# Editing a nanobody against a SprT-like domain-containing protein

Target, a SprT-like domain-containing protein: MNSPVETPYGAKVAFIRSRTAWATLFGEKPAEGVYGLCDWSGDTVCVGVFRGGLQTLCHECVHAALFILDGAGVDVTESNGEPLAYLTDFLFGKGRHALWATRACRPA

Starting nanobody (numbered sequentially, not by an antibody scheme): QVQLVESGGGLVQPRGSLRLSCAASGFNIANGRVSWYRQAPGKEREMVSTIYAADGVTNYSDSVKGRFTISRDNAKNTVYLHMNSLKPEDTAVYYCNARYRNLNPWGQGTQVTVSS

Predicted starting complex, target first:
């Protein structure tokens, strides 16, 4: 499991690719058909990407950003949604690096 | 103030059905993980079912799989446990638990009694 990523809102985000690692934190293993999950573990939002690659990562990063902004009292409808957009973009970049860069992926 | 309130328990015949409700206040229930637990007399509290935050992925203990269904109504800020094909072994106090950020509230419990 990679070290949690700090956010400007005080919350941290951890990216998890293993259903077994998820079960260690949350006490239950996601079913085989579950592509991803987003849930709180203390002050850290855990983003699980078990199947579906970058599309799943994107999906769960939106949920993580919403959780973090809700916890910080930020109204996501104000400022034309810019806090949500920037935080989602930030988390996606960090998650892509955390989950794919460590596998020594080769460009096609 | 964060609070969970269970309701819907009662006395029911074997093979009967009940719906338990867990109404939340003080936080958005869709942003937390909500679980039903139960505790029979003389036994340890055990997990029955969980509905995960956001996407609403569900999980069930083997003892209730296929008979119980957990669901969430975001508009009512409420999680339900639909219990079908009830057995005497399902007799217990049922508790609702949520995990939301650093909060881990429990309800007071609702008694379910299945008797012939």
């Amino acid at each position: 499991m990679n070290s949690p990523v700090e956010t400007p809102y005080g919350a941290k985000v951890a990216f998890i690719r293993s259903r077994t690692a998820w079960a260690t934190l949350f006490g239950e293993k996601p079913a085989e058909g579950v592509y991803g999950l987003c849930d709180w573990s203390g002050d850290t939002v855990c983003v699980g990407v078990f199947r579906g690659g970058l599309q799943t990562l994107c999906h769960e990063c939106v949920h993580a950003a919403l959780f973090i902004l809700d916890g910080a009292g930020v109204d996501v409808t104000e400022s034309n949604g810019e806090p949500l957009a920037y935080l989602t973009d930030f988390l996606f970049g960090k998650g892509r690096h955390a989950l794919w860069a460590t596998r020594a992926c080769r460009p096609a | 103030q964060v609070q969970l309130v269970e309701s819907g328990g009662g006395l029911v015949q074997p093979r009967g059905s009940l719906r338990l409700s867990c109404a939340a206040s003080g936080f958005n229930i869709a942003n937390g993980r909500v679980s039903w637990y139960r505790q029979a007399p003389g036994k340890e509290r055990e997990m029955v079912s969980t509905i995960y935050a956001a996407d609403g992925v569900t999980n069930y203990s083997d003892s209730v799989k296929g008979r119980f269904t957990i669901s969430r109504d975001n508009a009512k800020n409420t999680v339900y446990l639909h219990m079908n094909s009830l057995k005497p072994e399902d007799t217990a106090v049922y508790y609702c638990n949520a995990r939301y950020r650093n909060l881990n509230p429990w309800g007071q419990g609702t008694q379910v009694t299945v008797s012939s």

Every structure and binding outcome here is a computed prediction, and none has been measured.

## 1. Should I expect Ala53Met to leave binding intact, or change it?

Change it, much for the worse, the prediction says. The binder's Ala53, in CDR2, rests against the target's Phe67, and with methionine no reliable pose emerges. The space may fit only a small side chain. The starting design remains the incumbent, the best so far.

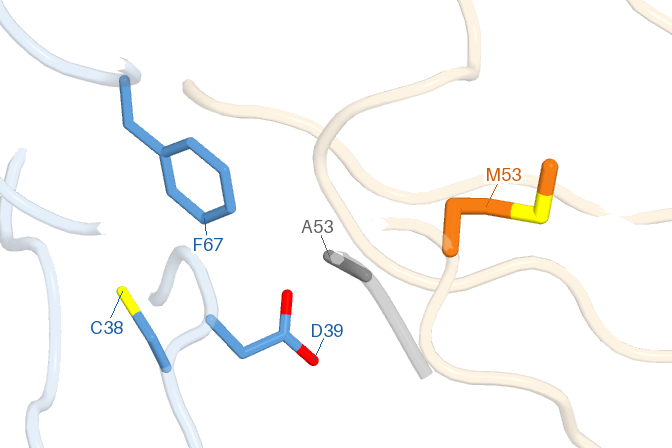
Ala53Met laid onto the earlier pose near target Cys38, Asp39 and Phe67, with the old side chain gray, the new one orange and target residues blue. Dashes in these pictures mark polar contacts in a single prediction; some don't hold up in repeat predictions, and the text doesn't count them.

## 2. Can you tell me whether Asn102Asp damages the interface?

Predicted binding holds about level, so the incumbent stays. In CDR3, Asn102 lies against the target's Gly42, which aspartate only grazes. Meanwhile the binder's Arg33 gains a hydrogen bond to the backbone of target Phe26, perhaps offsetting the looser contact.

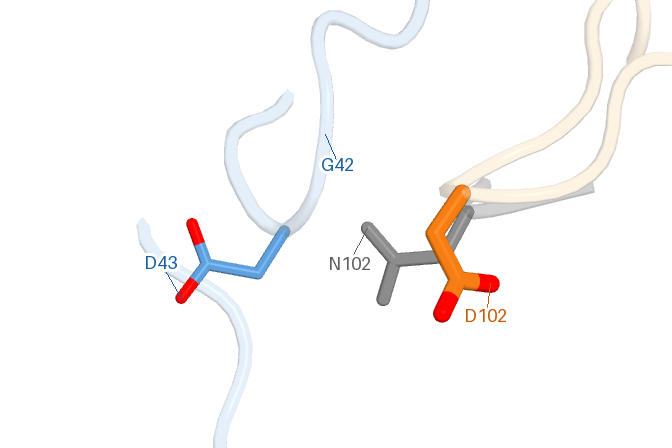
Asn102Asp beside target Gly42 and Asp43.

## 3. What is the effect of Val57Leu on predicted binding?

Neutral. The binder's Val57, in CDR2, sits on the target's hydrophobic Val34 and Leu37, while leucine keeps only Val34. This position seems to allow some variation in nonpolar shape, but the edit is not kept.

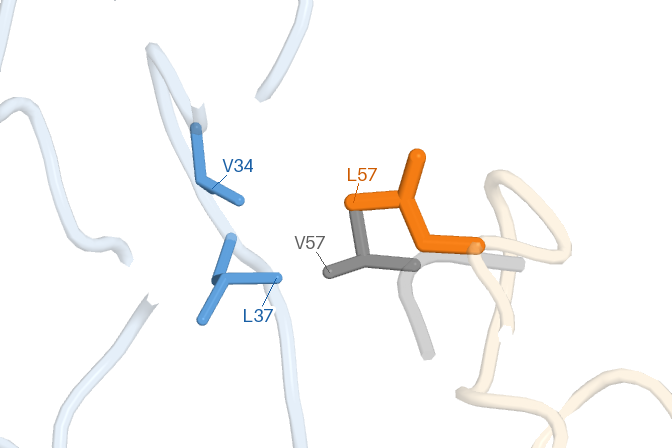
Val57Leu beside target Val34 and Leu37.

## 4. Would Asn59Asp + Arg101Glu make the binder better?

Probably not; its predicted binding is far worse. In the incumbent, CDR2's Asn59 hydrogen-bonds to target Glu28. CDR3's Arg101 lies against target Trp40 and Gly71 and hydrogen-bonds to that glycine's backbone. The variant has no dependable pose. Aspartate could repel Glu28, and glutamate cannot donate arginine's hydrogen bond, but this step does not separate the effects.

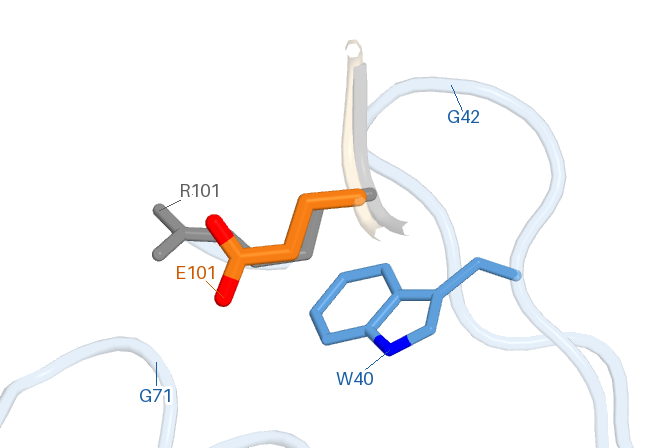
Arg101Glu laid onto the earlier pose near target Trp40, Gly42 and Gly71.

## 5. Should I expect Asp55Asn + Arg101Ser to preserve binding, or alter it?

Alter it, for the worse, in the model. The binder's Asp55, in CDR2, hydrogen-bonds to target His59 and His63 but sits near the like-charged Glu60. Asparagine should ease that repulsion, yet the pair gives no trustworthy pose. Serine may be too short to replace Arg101 against target Trp40, or the histidines may prefer aspartate.

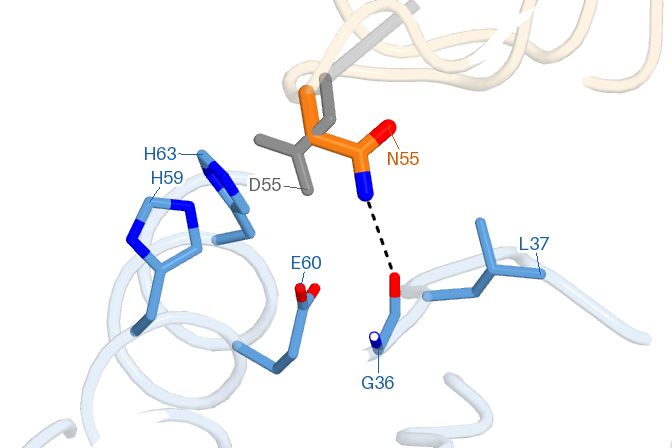
Asp55Asn near target Leu37, His59, Glu60 and His63.

## 6. Does Val57Thr + Asn102Val harm the interface?

Yes, predicted binding suffers badly, and the pose becomes uncertain. Threonine brings a hydroxyl to the spot where Val57 meets the target's nonpolar Val34 and Leu37. Valine replaces a polar amide with a branched hydrocarbon beside target Gly42. Either mismatch could be responsible.

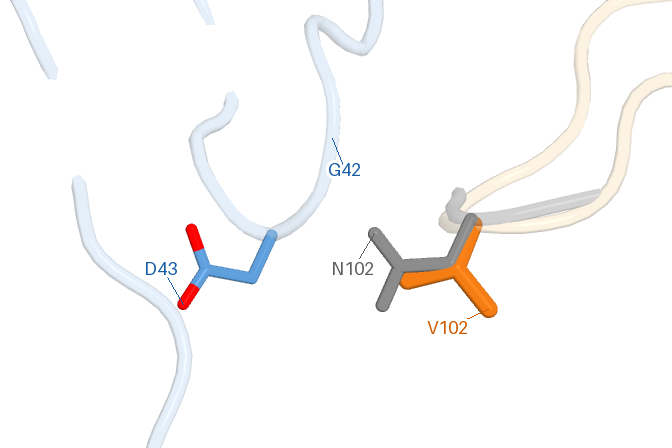
Asn102Val laid onto the earlier pose near target Gly42 and Asp43.

## 7. How does Arg33His + Ala54Gln affect predicted binding?

Negatively, and by a wide margin. CDR1's Arg33 leans on target Phe26 and forms a salt bridge with Asp39, while CDR2's Ala54 touches target His63 and Phe67. No convincing pose survives. The shorter, mostly neutral histidine probably cannot sustain the bridge, and polar glutamine may suit the aromatic patch poorly.

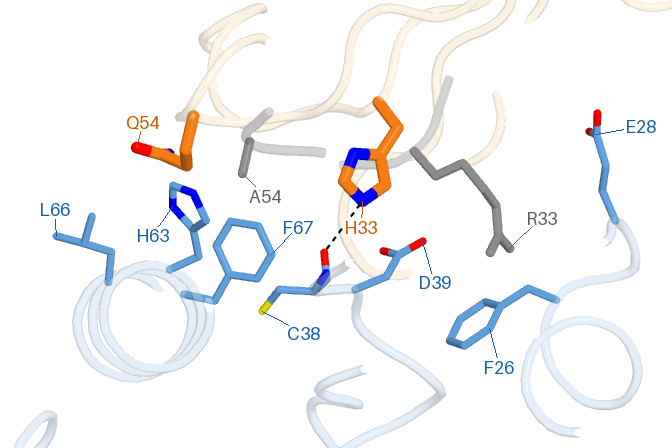
Ala54Gln and Arg33His near target Phe26, Glu28, Asp39, His63 and Phe67.

## 8. Would Tyr52Asp improve the binder?

Probably not; it looks far worse in the prediction, with no settled pose. Tyr52, in CDR2, hydrogen-bonds to target Glu28 and rests on Leu37. Aspartate removes the ring and brings negative charge toward an acidic partner, so it plausibly fails in both roles.

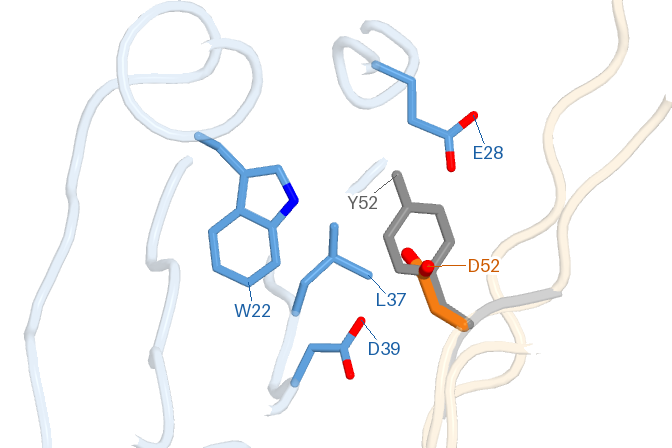
Tyr52Asp laid onto the earlier pose near target Trp22, Glu28, Leu37 and Asp39.

## 9. Should I expect Arg101Glu alone to leave binding intact, or change it?

Change it, for the worse, by the computed result. The model cannot place this binder reliably, suggesting that Arg101's contacts with target Trp40 and Gly71 matter. The decline is smaller than in step 4, so Asn59Asp probably added harm there.

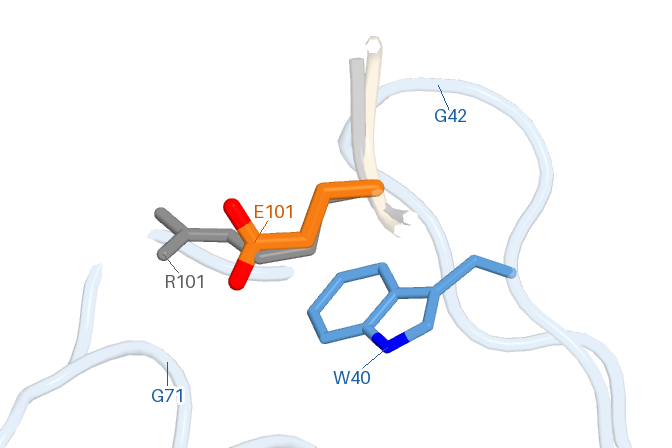
Arg101Glu near target Trp40, Gly42 and Gly71.

## 10. Can you say whether Asn31Met damages the interface?

It is predicted to benefit binding, and this design becomes the incumbent. Asn31, in CDR1, touches Phe67 and hydrogen-bonds to Asp70 on a target helix. Methionine gives up the bond and packs against both, while the binder's Ala54 loses touch with Phe67. Flexible, nonpolar cover seems worth more here than the polar link.

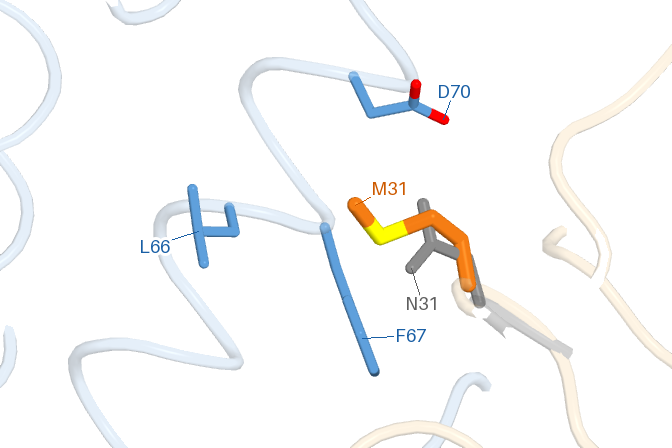
Asn31Met beside target Leu66, Phe67 and Asp70.

## 11. What is the predicted effect of Ala30Gly + Tyr100Leu on binding?

Positive, and both edits join the incumbent. In CDR1, Ala30 has no stable target contact, and glycine just brushes target Phe67. In CDR3, Tyr100 hydrogen-bonds to target Asp70, whereas leucine only skims Trp40 and Gly42.

The larger changes lie next door. The binder's Arg101 loses its bond to target Gly71, but Arg99 now packs against target Phe26 and Trp40 and forms a salt bridge with Asp39. The gain may come from CDR3 settling differently, though neither edit can be credited alone.

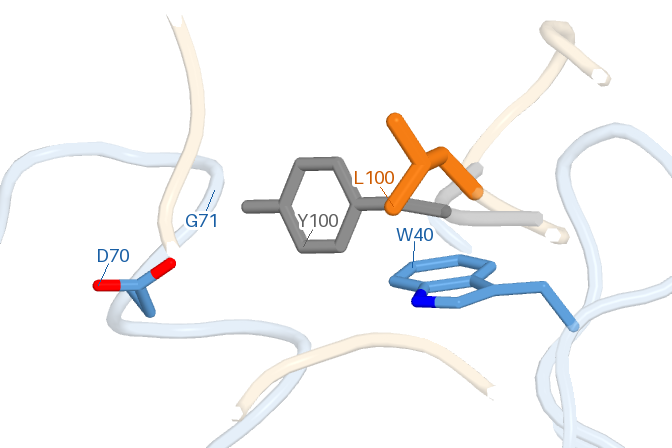
Tyr100Leu near target Trp40, Asp70 and Gly71.

## 12. Would Tyr52Gly + Asn102Thr make the binder better?

Probably not; modelled binding falls sharply and no credible pose remains. Glycine removes the ring that Tyr52 sets on target Leu37. Asn102 by now lies along target Gly42 and Asp43, hydrogen-bonding to the backbone of each, and branched threonine may disturb that fit. Losing the tyrosine is a plausible cause, given step 8, but it is not isolated here.

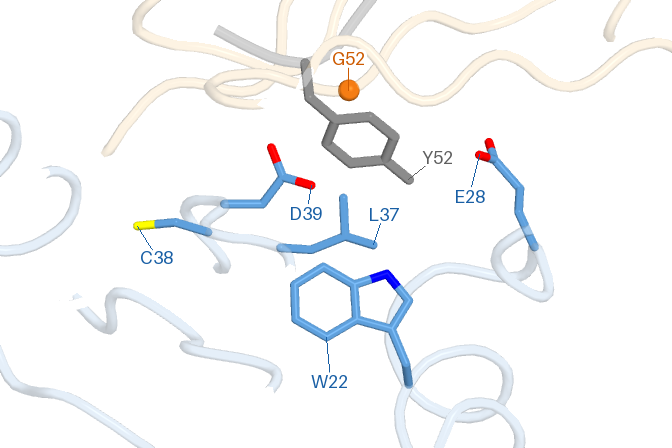
Tyr52Gly near target Trp22, Glu28, Leu37 and Asp39.

## 13. Should I expect Ala54Ile + Val57Ile to preserve binding, or alter it?

Alter it, for the better, in the prediction, and both edits are carried forward. The incumbent's Ala54 touches only target His63, whereas isoleucine also reaches Leu66 and Phe67. Ile57 keeps valine's partners, target Val34 and Leu37, and the binder's Asp55 now packs against His63. Fuller hydrophobic cover of the helix is a likely explanation, though the edits are only tested together.

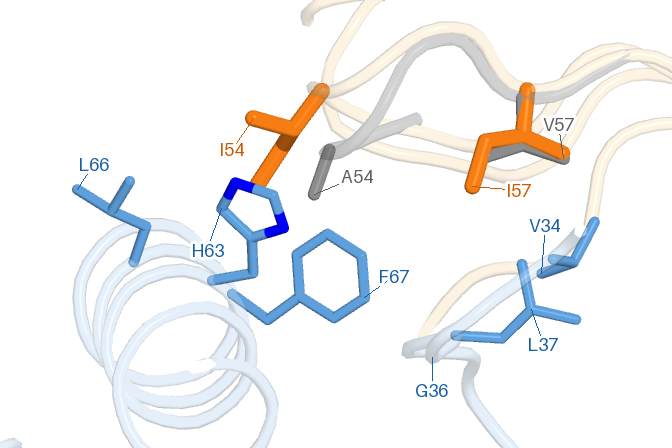
Val57Ile and Ala54Ile beside target Val34, Leu37, His63, Leu66 and Phe67.

## 14. Does Arg33Trp + Asn102Met harm the interface?

Yes, predicted binding suffers, and the incumbent stays. Arg33 now forms its salt bridge with target Glu28 and touches Asp39. Tryptophan gives up the bridge, spreads over target Trp22, Leu37, Cys38 and Asp39, and hydrogen-bonds to the Cys38 backbone. Met102 keeps the backbone pairing with target Gly42 but loses the hydrogen bond to Asp43.

Elsewhere, the binder's Tyr52 and Asn59 gain contact with target Ala31, while Ile57 leaves target Leu37 and Arg99 leaves Trp40. The new packing apparently does not repay these losses.

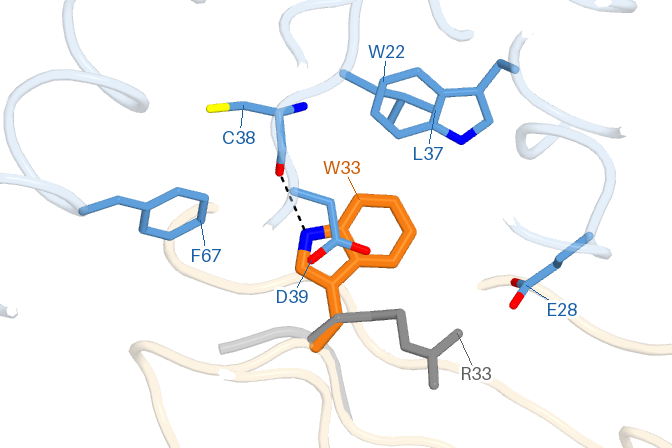
Arg33Trp among target Trp22, Glu28, Leu37, Cys38 and Asp39.

## 15. How does Arg101Pro + Asn102Leu affect predicted binding?

Negatively, and strongly so. The incumbent's Arg101 hydrogen-bonds to the backbone of target Gly10 and lies against Ala11 and Trp40; proline retains only Trp40. Leu102 still touches target Gly42 and Asp43 but bonds to neither backbone. The pair seems to strip CDR3 of its polar anchors, and proline's rigidity may also reshape the loop.

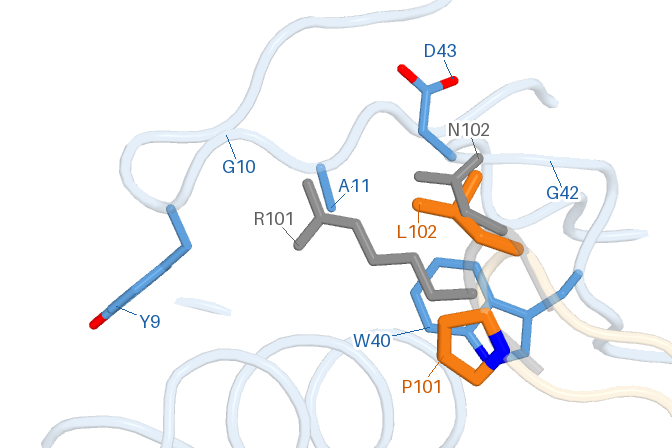
Arg101Pro and Asn102Leu near target Gly10, Ala11, Trp40, Gly42 and Asp43.

## 16. Would Thr50Trp + Arg99Tyr improve the binder?

Probably not; the computed outcome is far worse. In CDR2, Trp50 preserves threonine's hydrogen bond and packing with target Glu28 and adds Leu37. Tyr99 touches target Phe26 and Asp39 but loses arginine's salt bridge and its contact with Trp40. The binder's Ala53 also leaves target Phe67, and Arg101 releases Gly10. Lost charge pairing, added bulk or both could be the cause.

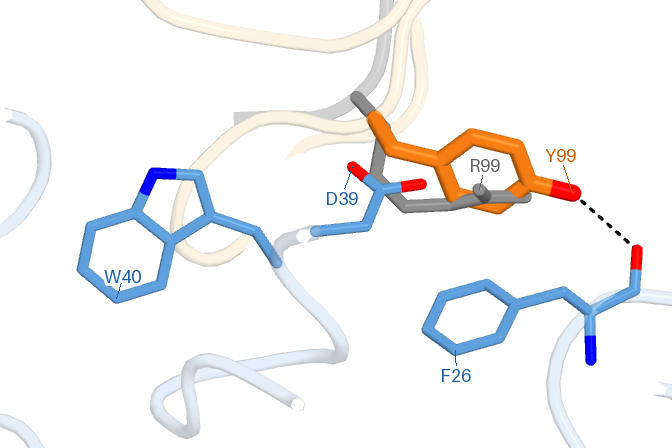
Arg99Tyr beside target Phe26, Asp39 and Trp40.

## 17. Should I expect Leu100Met to leave binding intact, or change it?

Leave it intact, as far as the prediction shows. Both side chains make only glancing contact with target Trp40 and Gly42, which probably explains why the swap matters so little. The edit is not kept.

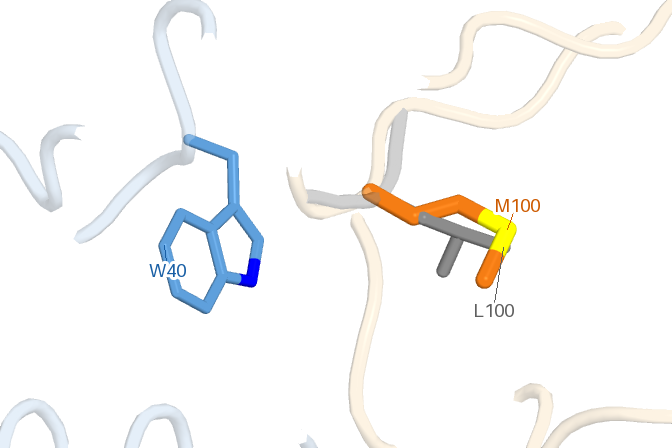
Leu100Met near target Trp40.

## Which design is best overall?

The design from step 13, carrying Ala30Gly + Asn31Met + Ala54Ile + Val57Ile + Tyr100Leu. Its predicted binding is far better than the starting design's, and its interface is modelled with confidence.

Final sequence: QVQLVESGGGLVQPRGSLRLSCAASGFNIGMGRVSWYRQAPGKEREMVSTIYAIDGITNYSDSVKGRFTISRDNAKNTVYLHMNSLKPEDTAVYYCNARLRNLNPWGQGTQVTVSS

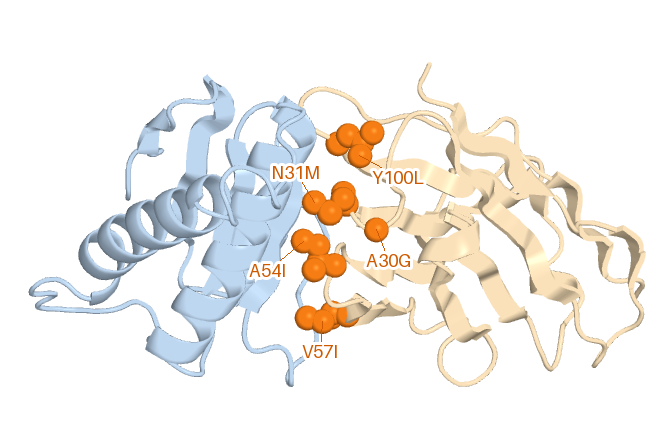
The whole final complex, with the target pale blue, the binder pale orange and side chains that differ from the start as orange spheres.

## What does this target want from a binder?

The predictions favor nonpolar cover of the target helix bearing His63, Leu66 and Phe67, supplied by the binder's Met31, Ile54 and small Ala53. Nearby, the binder's Tyr52 and Ile57 cover target Leu37, with Ile57 also reaching Val34.

Around the target's acids, they favor positive charges and hydrogen-bond donors. The binder's Arg33, Thr50 and Asn59 engage target Glu28, and Arg99 pairs with Asp39 while resting on Phe26 and Trp40. Further along CDR3, Arg101 lies on Trp40 and bonds to the target backbone at Gly10, while Asn102 bonds to it at Gly42 and Asp43. Binder position 100 accepts leucine or methionine.

The predictions disfavor methionine at binder position 53 and acids at 52 or 101. Paired edits also caution against an acid at 59, a polar residue at 57 and trading Arg33 or Arg99 for an aromatic ring, even one that touches more of the target.